Reshaping a minibinder against a sigma-70 region 2 protein

The target is an RNA polymerase sigma-70 region 2 domain-containing protein from Victivallales, possibly a single domain of it: MAYTTKKSLLEAIRSGDEISWLEFYETYRPLIVVRGRDYHLNSAEIDELVQCVMLRFFDRSRTFVYDRSKGKFRDYLGTIIYRCALNIIRGRRKNEIGYEELELMDETDARERWLEEWRQHTLFQAMTLLKLQVGESTFQAFELYAVKGEPPARVAKFLNVSVSAVYVAKHRAVIKLRKIVRQLQEE

The starting minibinder has 68 residues: EDEEEEEEEFIERYREIFFALYAIAYPPDDDDDDDDDDLARFKRFVRRVERGENTVFHYFLEEKIKKQ

Structure prediction before any mutation:
Amino acid sequence: MAYTTKKSLLEAIRSGDEISWLEFYETYRPLIVVRGRDYHLNSAEIDELVQCVMLRFFDRSRTFVYDRSKGKFRDYLGTIIYRCALNIIRGRRKNEIGYEELELMDETDARERWLEEWRQHTLFQAMTLLKLQVGESTFQAFELYAVKGEPPARVAKFLNVSVSAVYVAKHRAVIKLRKIVRQLQEE
Amino acid sequence: EDEEEEEEEFIERYREIFFALYAIAYPPDDDDDDDDDDLARFKRFVRRVERGENTVFHYFLEEKIKKQ
């Protein structure tokens, strides 16, 4: 069966395609929230952080604004989140902890944490894309066999396919997942 | 007590599934000099989650618990 390829949001960003405000928001909000929590923002401040980041990427008409010459999107997004968070913290009273802690953060540890958070976020994105690109039956075989560790004979019976089909589905899904992940990592 | 134990079992299973997925997605390089780096990094991250630290994995775990 022919498989249908869908372009990732990151690939669309890098290609200069028009970017939906809603798709960007839904894709990156989890990452922005996690970083807001890393900066010890409260829930209202995290809402403000999300708004600030969205305003840096979309104008009043919700038209995407991004200069691709700024290097890797991952690094640029990390910088924008940091700067938005810093502005929010600077709006607090002087004696609140977040103001001093940002100035004292170990930049190496902060970058390592950001890169790991990006890798985790990439994996969640990649699973969504994998399901779309390989189809539901192949994705179910992969999930049950490769990820959840169910015996292949049981998976074959559940899906009403041969055991060989389960092995083939797992193999194809693994290859495709790794390809998607490499594309999302911007390396 | 019983709810707490069920939640701990769910968290442990969700972590195991994500570990397996992470290891599949981020295999070690063919060069053995850099093997285990990605999985070791993720395992350190998960131990930090057990101490209540915040990560992307934790964000989605919270989402799953709410839907449970």

The site is helical. Binder helix 1 lies against the target's nonpolar L123, M127, F142 and V147, helix 2 touches target Q120, and helix 3 covers target P30, V34 and F124. All structures and effects described here are predicted, and none is measured. Each mutant is compared with the parent, the best design so far, and changes always refer to binder residues.

The first mutant, A25->D, is expected to be a much weaker binder. A25 rests against target L177, and with aspartate no reliable complex is modelled. Burying a charge beside leucine is the likely cost.

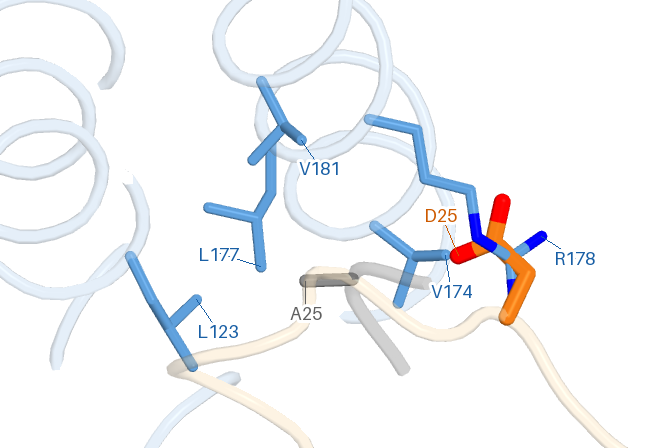
A25->D is overlaid on the parent's pose, with the old side chain gray, the new one orange, and target residues including L177 and R178 blue. These views use one predicted model apiece and draw its polar contacts as dashes; the text counts only contacts that most of the models share.

Y22->K brings a large predicted loss. The tyrosine hydrogen-bonds to target E116 and R119 while leaning on L123, and the mutant cannot be placed with confidence. Lysine could in principle pair with glutamate, but it probably cannot replace a broad ring with a polar tip.

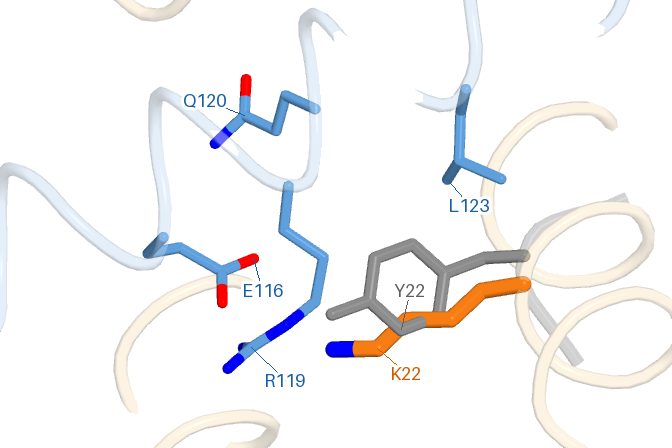
Y22->K is shown with target E116, R119, Q120 and L123.

F18->A + R41->M + F60->S is predicted to be severely damaging. Both phenylalanines touch target F124, with F18 also reaching target L123 and F60 target P30, whereas R41 only grazes target E116. No dependable binding mode remains. Removing two rings is a plausible cause, although the changes are not separated.

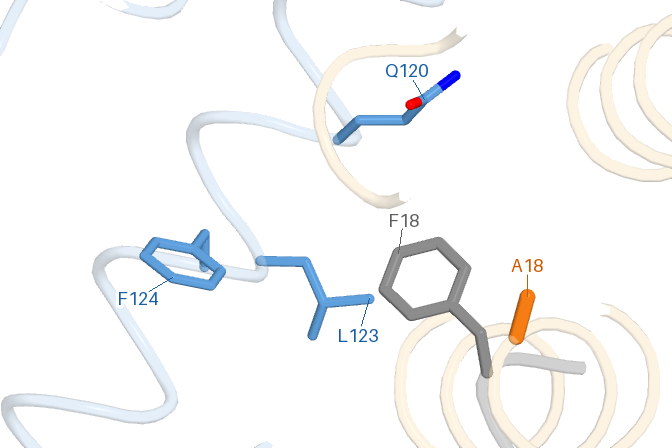
F18->A appears beside target Q120, L123 and F124.

D38->A + R44->V + V56->I is superior by the score and becomes the parent. Binder positions 38 and 44 make no lasting target contact before or after. Isoleucine keeps valine's contacts with target V34, E117, Q120, H121 and F124, reaches P30 and L31 as well, and adds a backbone hydrogen bond to Q120. Its extra carbon may fill this pocket better, but the credit belongs to the set.

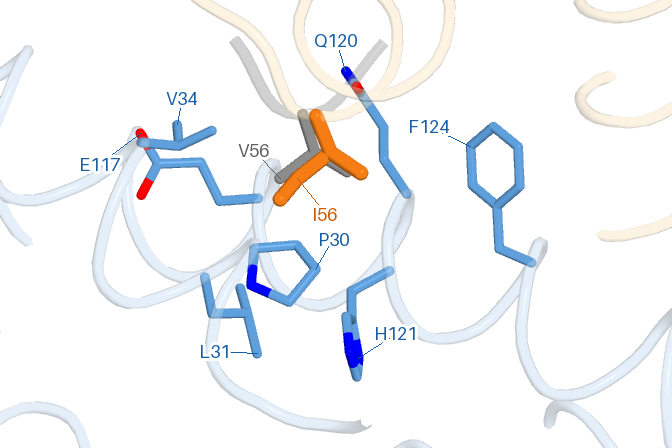
V56->I is drawn among target P30, L31, V34, Q120 and F124.

With I17->V + F18->R + A20->M, the predicted loss is large. In the parent, I17 and A20 touch target V147, and F18 lies against target Q120, L123 and F124. The mutant has no convincing placement, perhaps because arginine brings charge to a largely nonpolar patch.

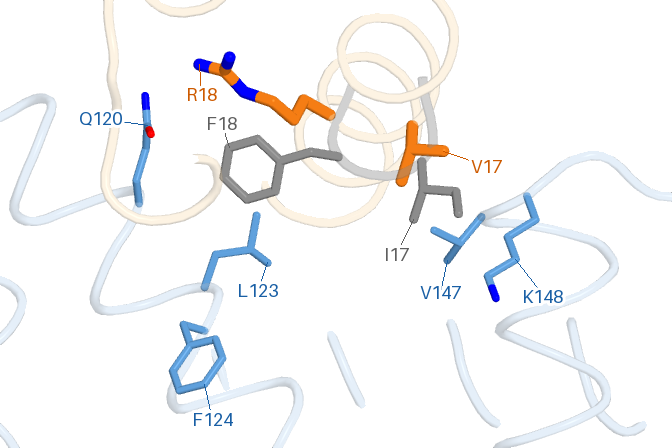
I17->V and F18->R are shown with target L123, F124, V147 and K148.

Y22->H + I56->V + E62->R is far inferior by the score. Histidine keeps the hydrogen bond to target E116 but loses R119 and L123. Valine gives up target P30, L31 and F124, and the charge reversal at binder position 62 removes a salt bridge to target R37. Any of these may contribute, and new contacts elsewhere do not compensate.

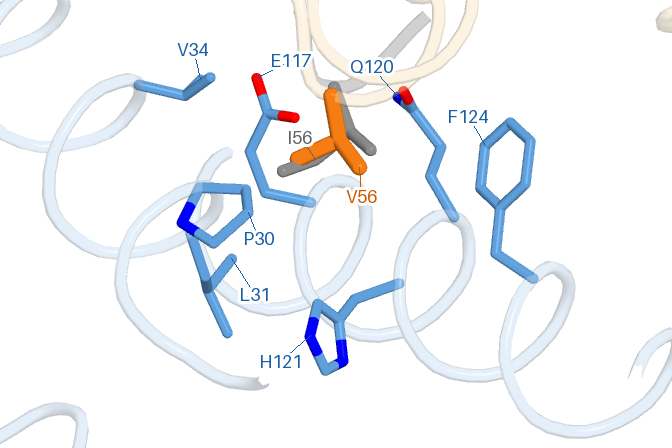
I56->V is seen with target P30, L31, V34 and F124.

L21->A + F45->Y + Y59->F is expected to be a far weaker binder. Alanine still touches target L123 and M127 but falls short of F142 and V147. F59 retains the ring's packing but lacks the hydroxyl that bonds to target R29. Y45 adds contact with target E116, apparently too little to offset the losses.

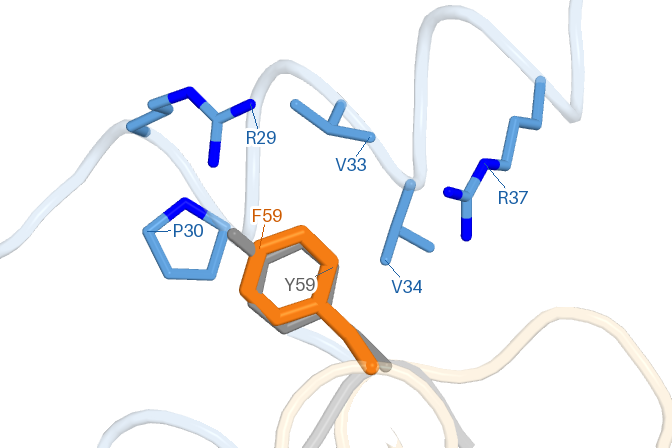
Y59->F is drawn with target R29, P30, V33 and V34.

N54->P is predicted to be highly damaging. This loop asparagine hydrogen-bonds to target D38 and to the backbone of target V34, whereas proline keeps only the packing against target R37. The two bonds seem to matter in this parent, though proline also restricts the loop's shape.

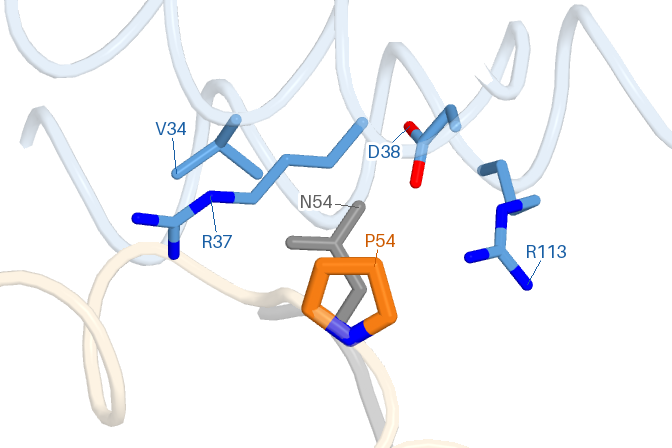
N54->P appears with target V34, R37 and D38.

I17->M is predicted to be tolerated, with no clear gain, so the parent stays. Methionine touches target V147 and K148 just as isoleucine does, although binder Y22 loses its bond to target R119. Either nonpolar side chain appears able to cover this spot.

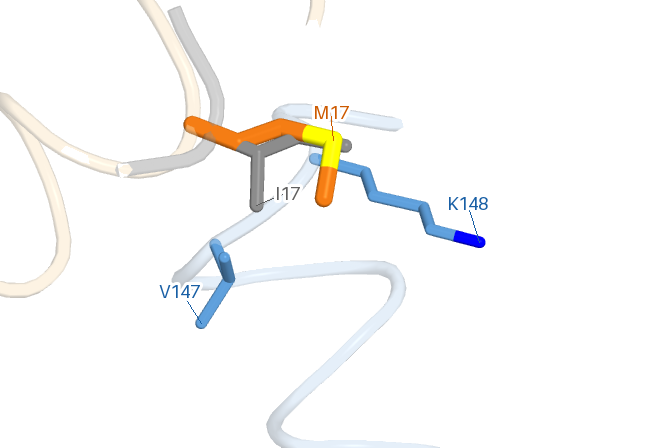
I17->M is shown beside target V147 and K148.

For A20->L + Y22->R + E62->Q, a large loss is predicted, and no reliable complex emerges. Leucine may be crowded where alanine meets target V147, arginine removes the ring lying on target L123, and glutamine lacks the charge that pairs with target R37. Their separate shares are unknown.

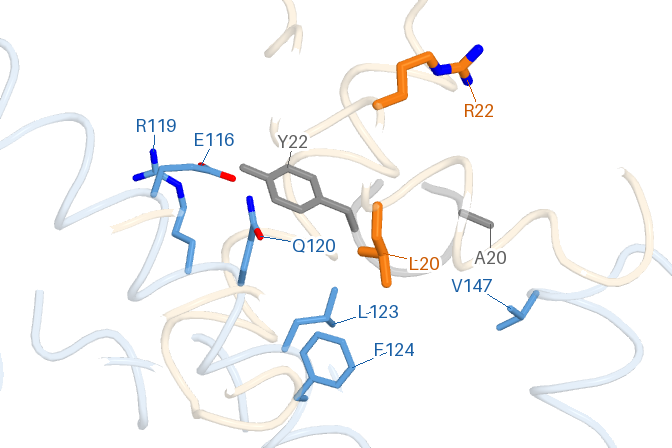
Y22->R and A20->L are overlaid on the parent's pose near target E116, R119, L123 and V147.

N54->D is much inferior by the score, and its placement is uncertain. Aspartate resembles asparagine in shape, but its side chain cannot donate a hydrogen bond to the backbone of target V34. It would also put a negative charge near target D38, plausibly turning a partner into a source of repulsion.

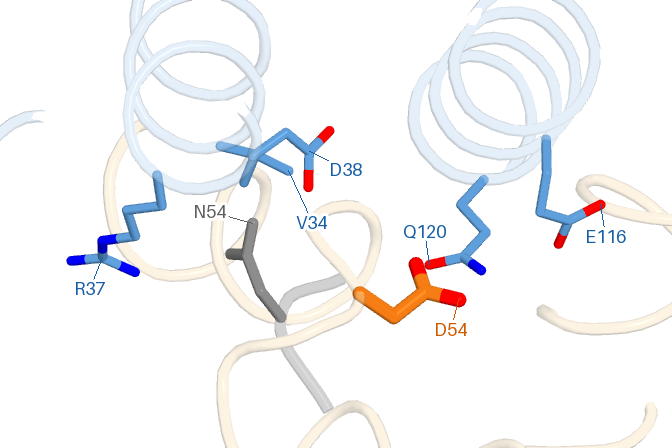
N54->D is overlaid on the parent's pose near target V34, R37 and D38.

P27->I + F45->L + N54->P is about level by the score and is not carried forward. Position 27 still only brushes target R178, position 45 shifts from target Q120 to E116, and proline again forfeits the asparagine's hydrogen bonds. New salt bridges join binder D29 to target R178 and binder E53 to target R113. These may compensate, so the cost of proline appears to depend on its context.

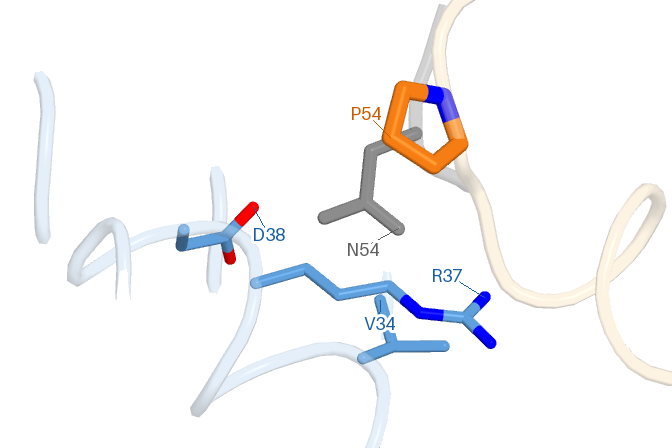
N54->P is drawn beside target V34, R37 and D38.

A25->W + R41->W + I56->Q gives a heavy predicted loss, with no credible binding mode. Replacing R41 removes a like charge near target R119, but tryptophan at 25 may be too bulky beside target L177 and V181. Glutamine also puts a polar group into the pocket that isoleucine fills.

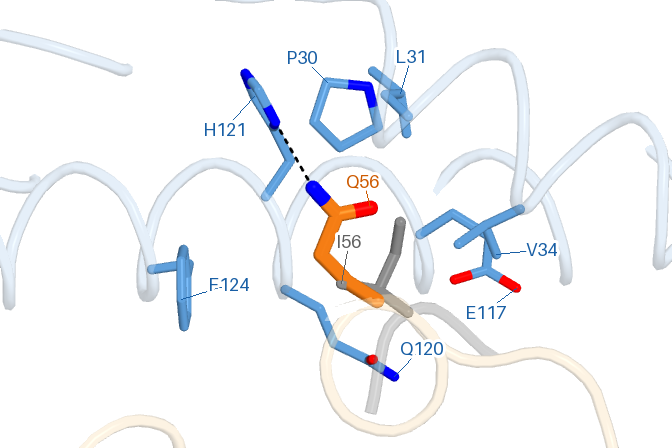
I56->Q is shown among target L31, V34, Q120, H121 and F124.

I24->D is expected to make a much weaker binder. Isoleucine nestles against target F142, A146 and V174 while its backbone bonds to R178. The mutant cannot be positioned reliably, probably because this nonpolar cluster offers a carboxylate nothing in exchange for the water it sheds.

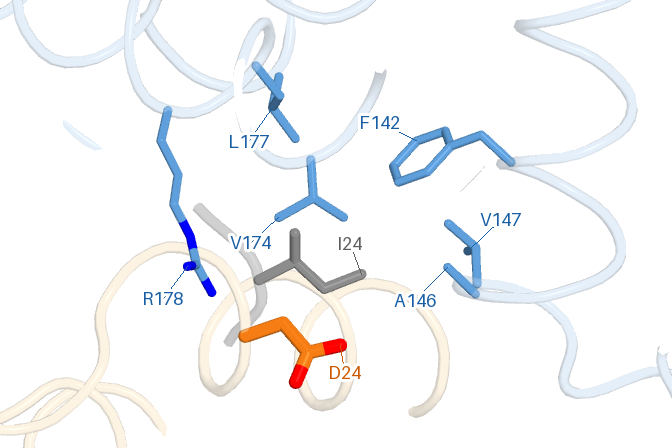
I24->D is overlaid on the parent's pose near target F142, A146, V174 and R178.

F45->L is predicted to be advantageous, and this mutant becomes the parent. Leucine lies against target Q120 as phenylalanine does, while binder I17 loses its contact with target K148. The smaller side chain may fit more easily, but the contacts do not explain the gain.

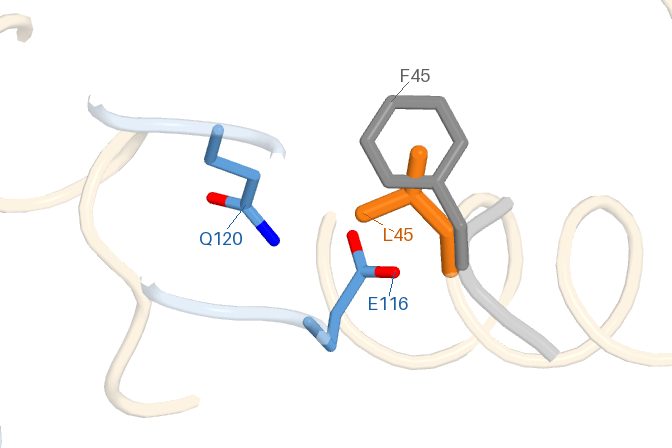
F45->L appears with target E116 and Q120.

I17->G + D29->E + N54->P is predicted to be very damaging. Glycine scarcely reaches target V147, proline loses the asparagine's hold on target V34, R37 and D38, and position 29 has no persistent contact either way. Binder F18 and I24 also lose target L123 and A146, respectively, suggesting that helix 1 sits less snugly.

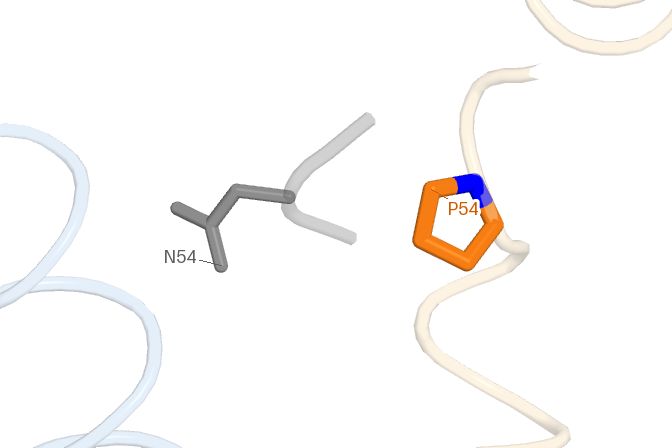
N54->P is shown with the parent overlaid on the mutant's pose and no target residue near enough to draw.

The best design carries D38->A + R44->V + F45->L + V56->I. Its interface is modelled with confidence, and it is expected to be a much stronger binder than the start. Its sequence is: EDEEEEEEEFIERYREIFFALYAIAYPPDDDDDDDDDALARFKVLVRRVERGENTIFHYFLEEKIKKQ

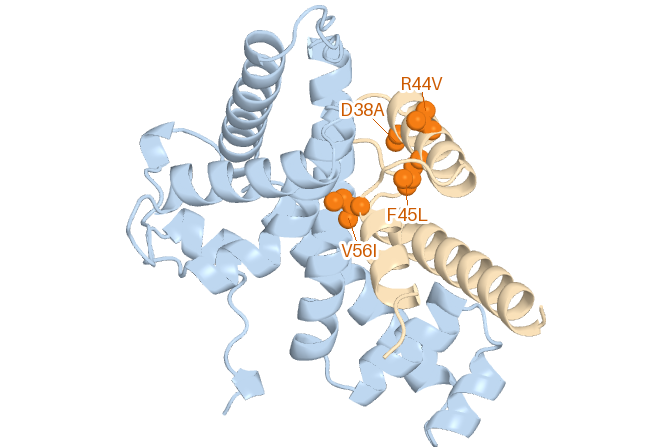
The final complex shows the target in pale blue and the binder in pale orange, with side chains that differ from the start as orange spheres.

Against this target, the predictions favor a nonpolar face on binder helix 1, with F18, L21 and I24 covering the target surface from L123 and F124 to F142 and V174. Binder position 17 accepts isoleucine or methionine, and position 25 does best as alanine among the residues tried. Leucine is preferred to phenylalanine at 45. On helix 3, the favored design sets I56 into the pocket between target V34 and F124, with binder Y59 and F60 alongside.

The predictions also favor specific polar partners around this core: binder Y22 with target E116 and R119, binder N54 with target V34 and D38, and, less certainly, binder E62 with target R37. They argue against aspartate at 24, 25 or 54, lysine at 22, and combinations that strip away large nonpolar side chains. Proline at 54 is a risk, tolerated in only one of the settings tried.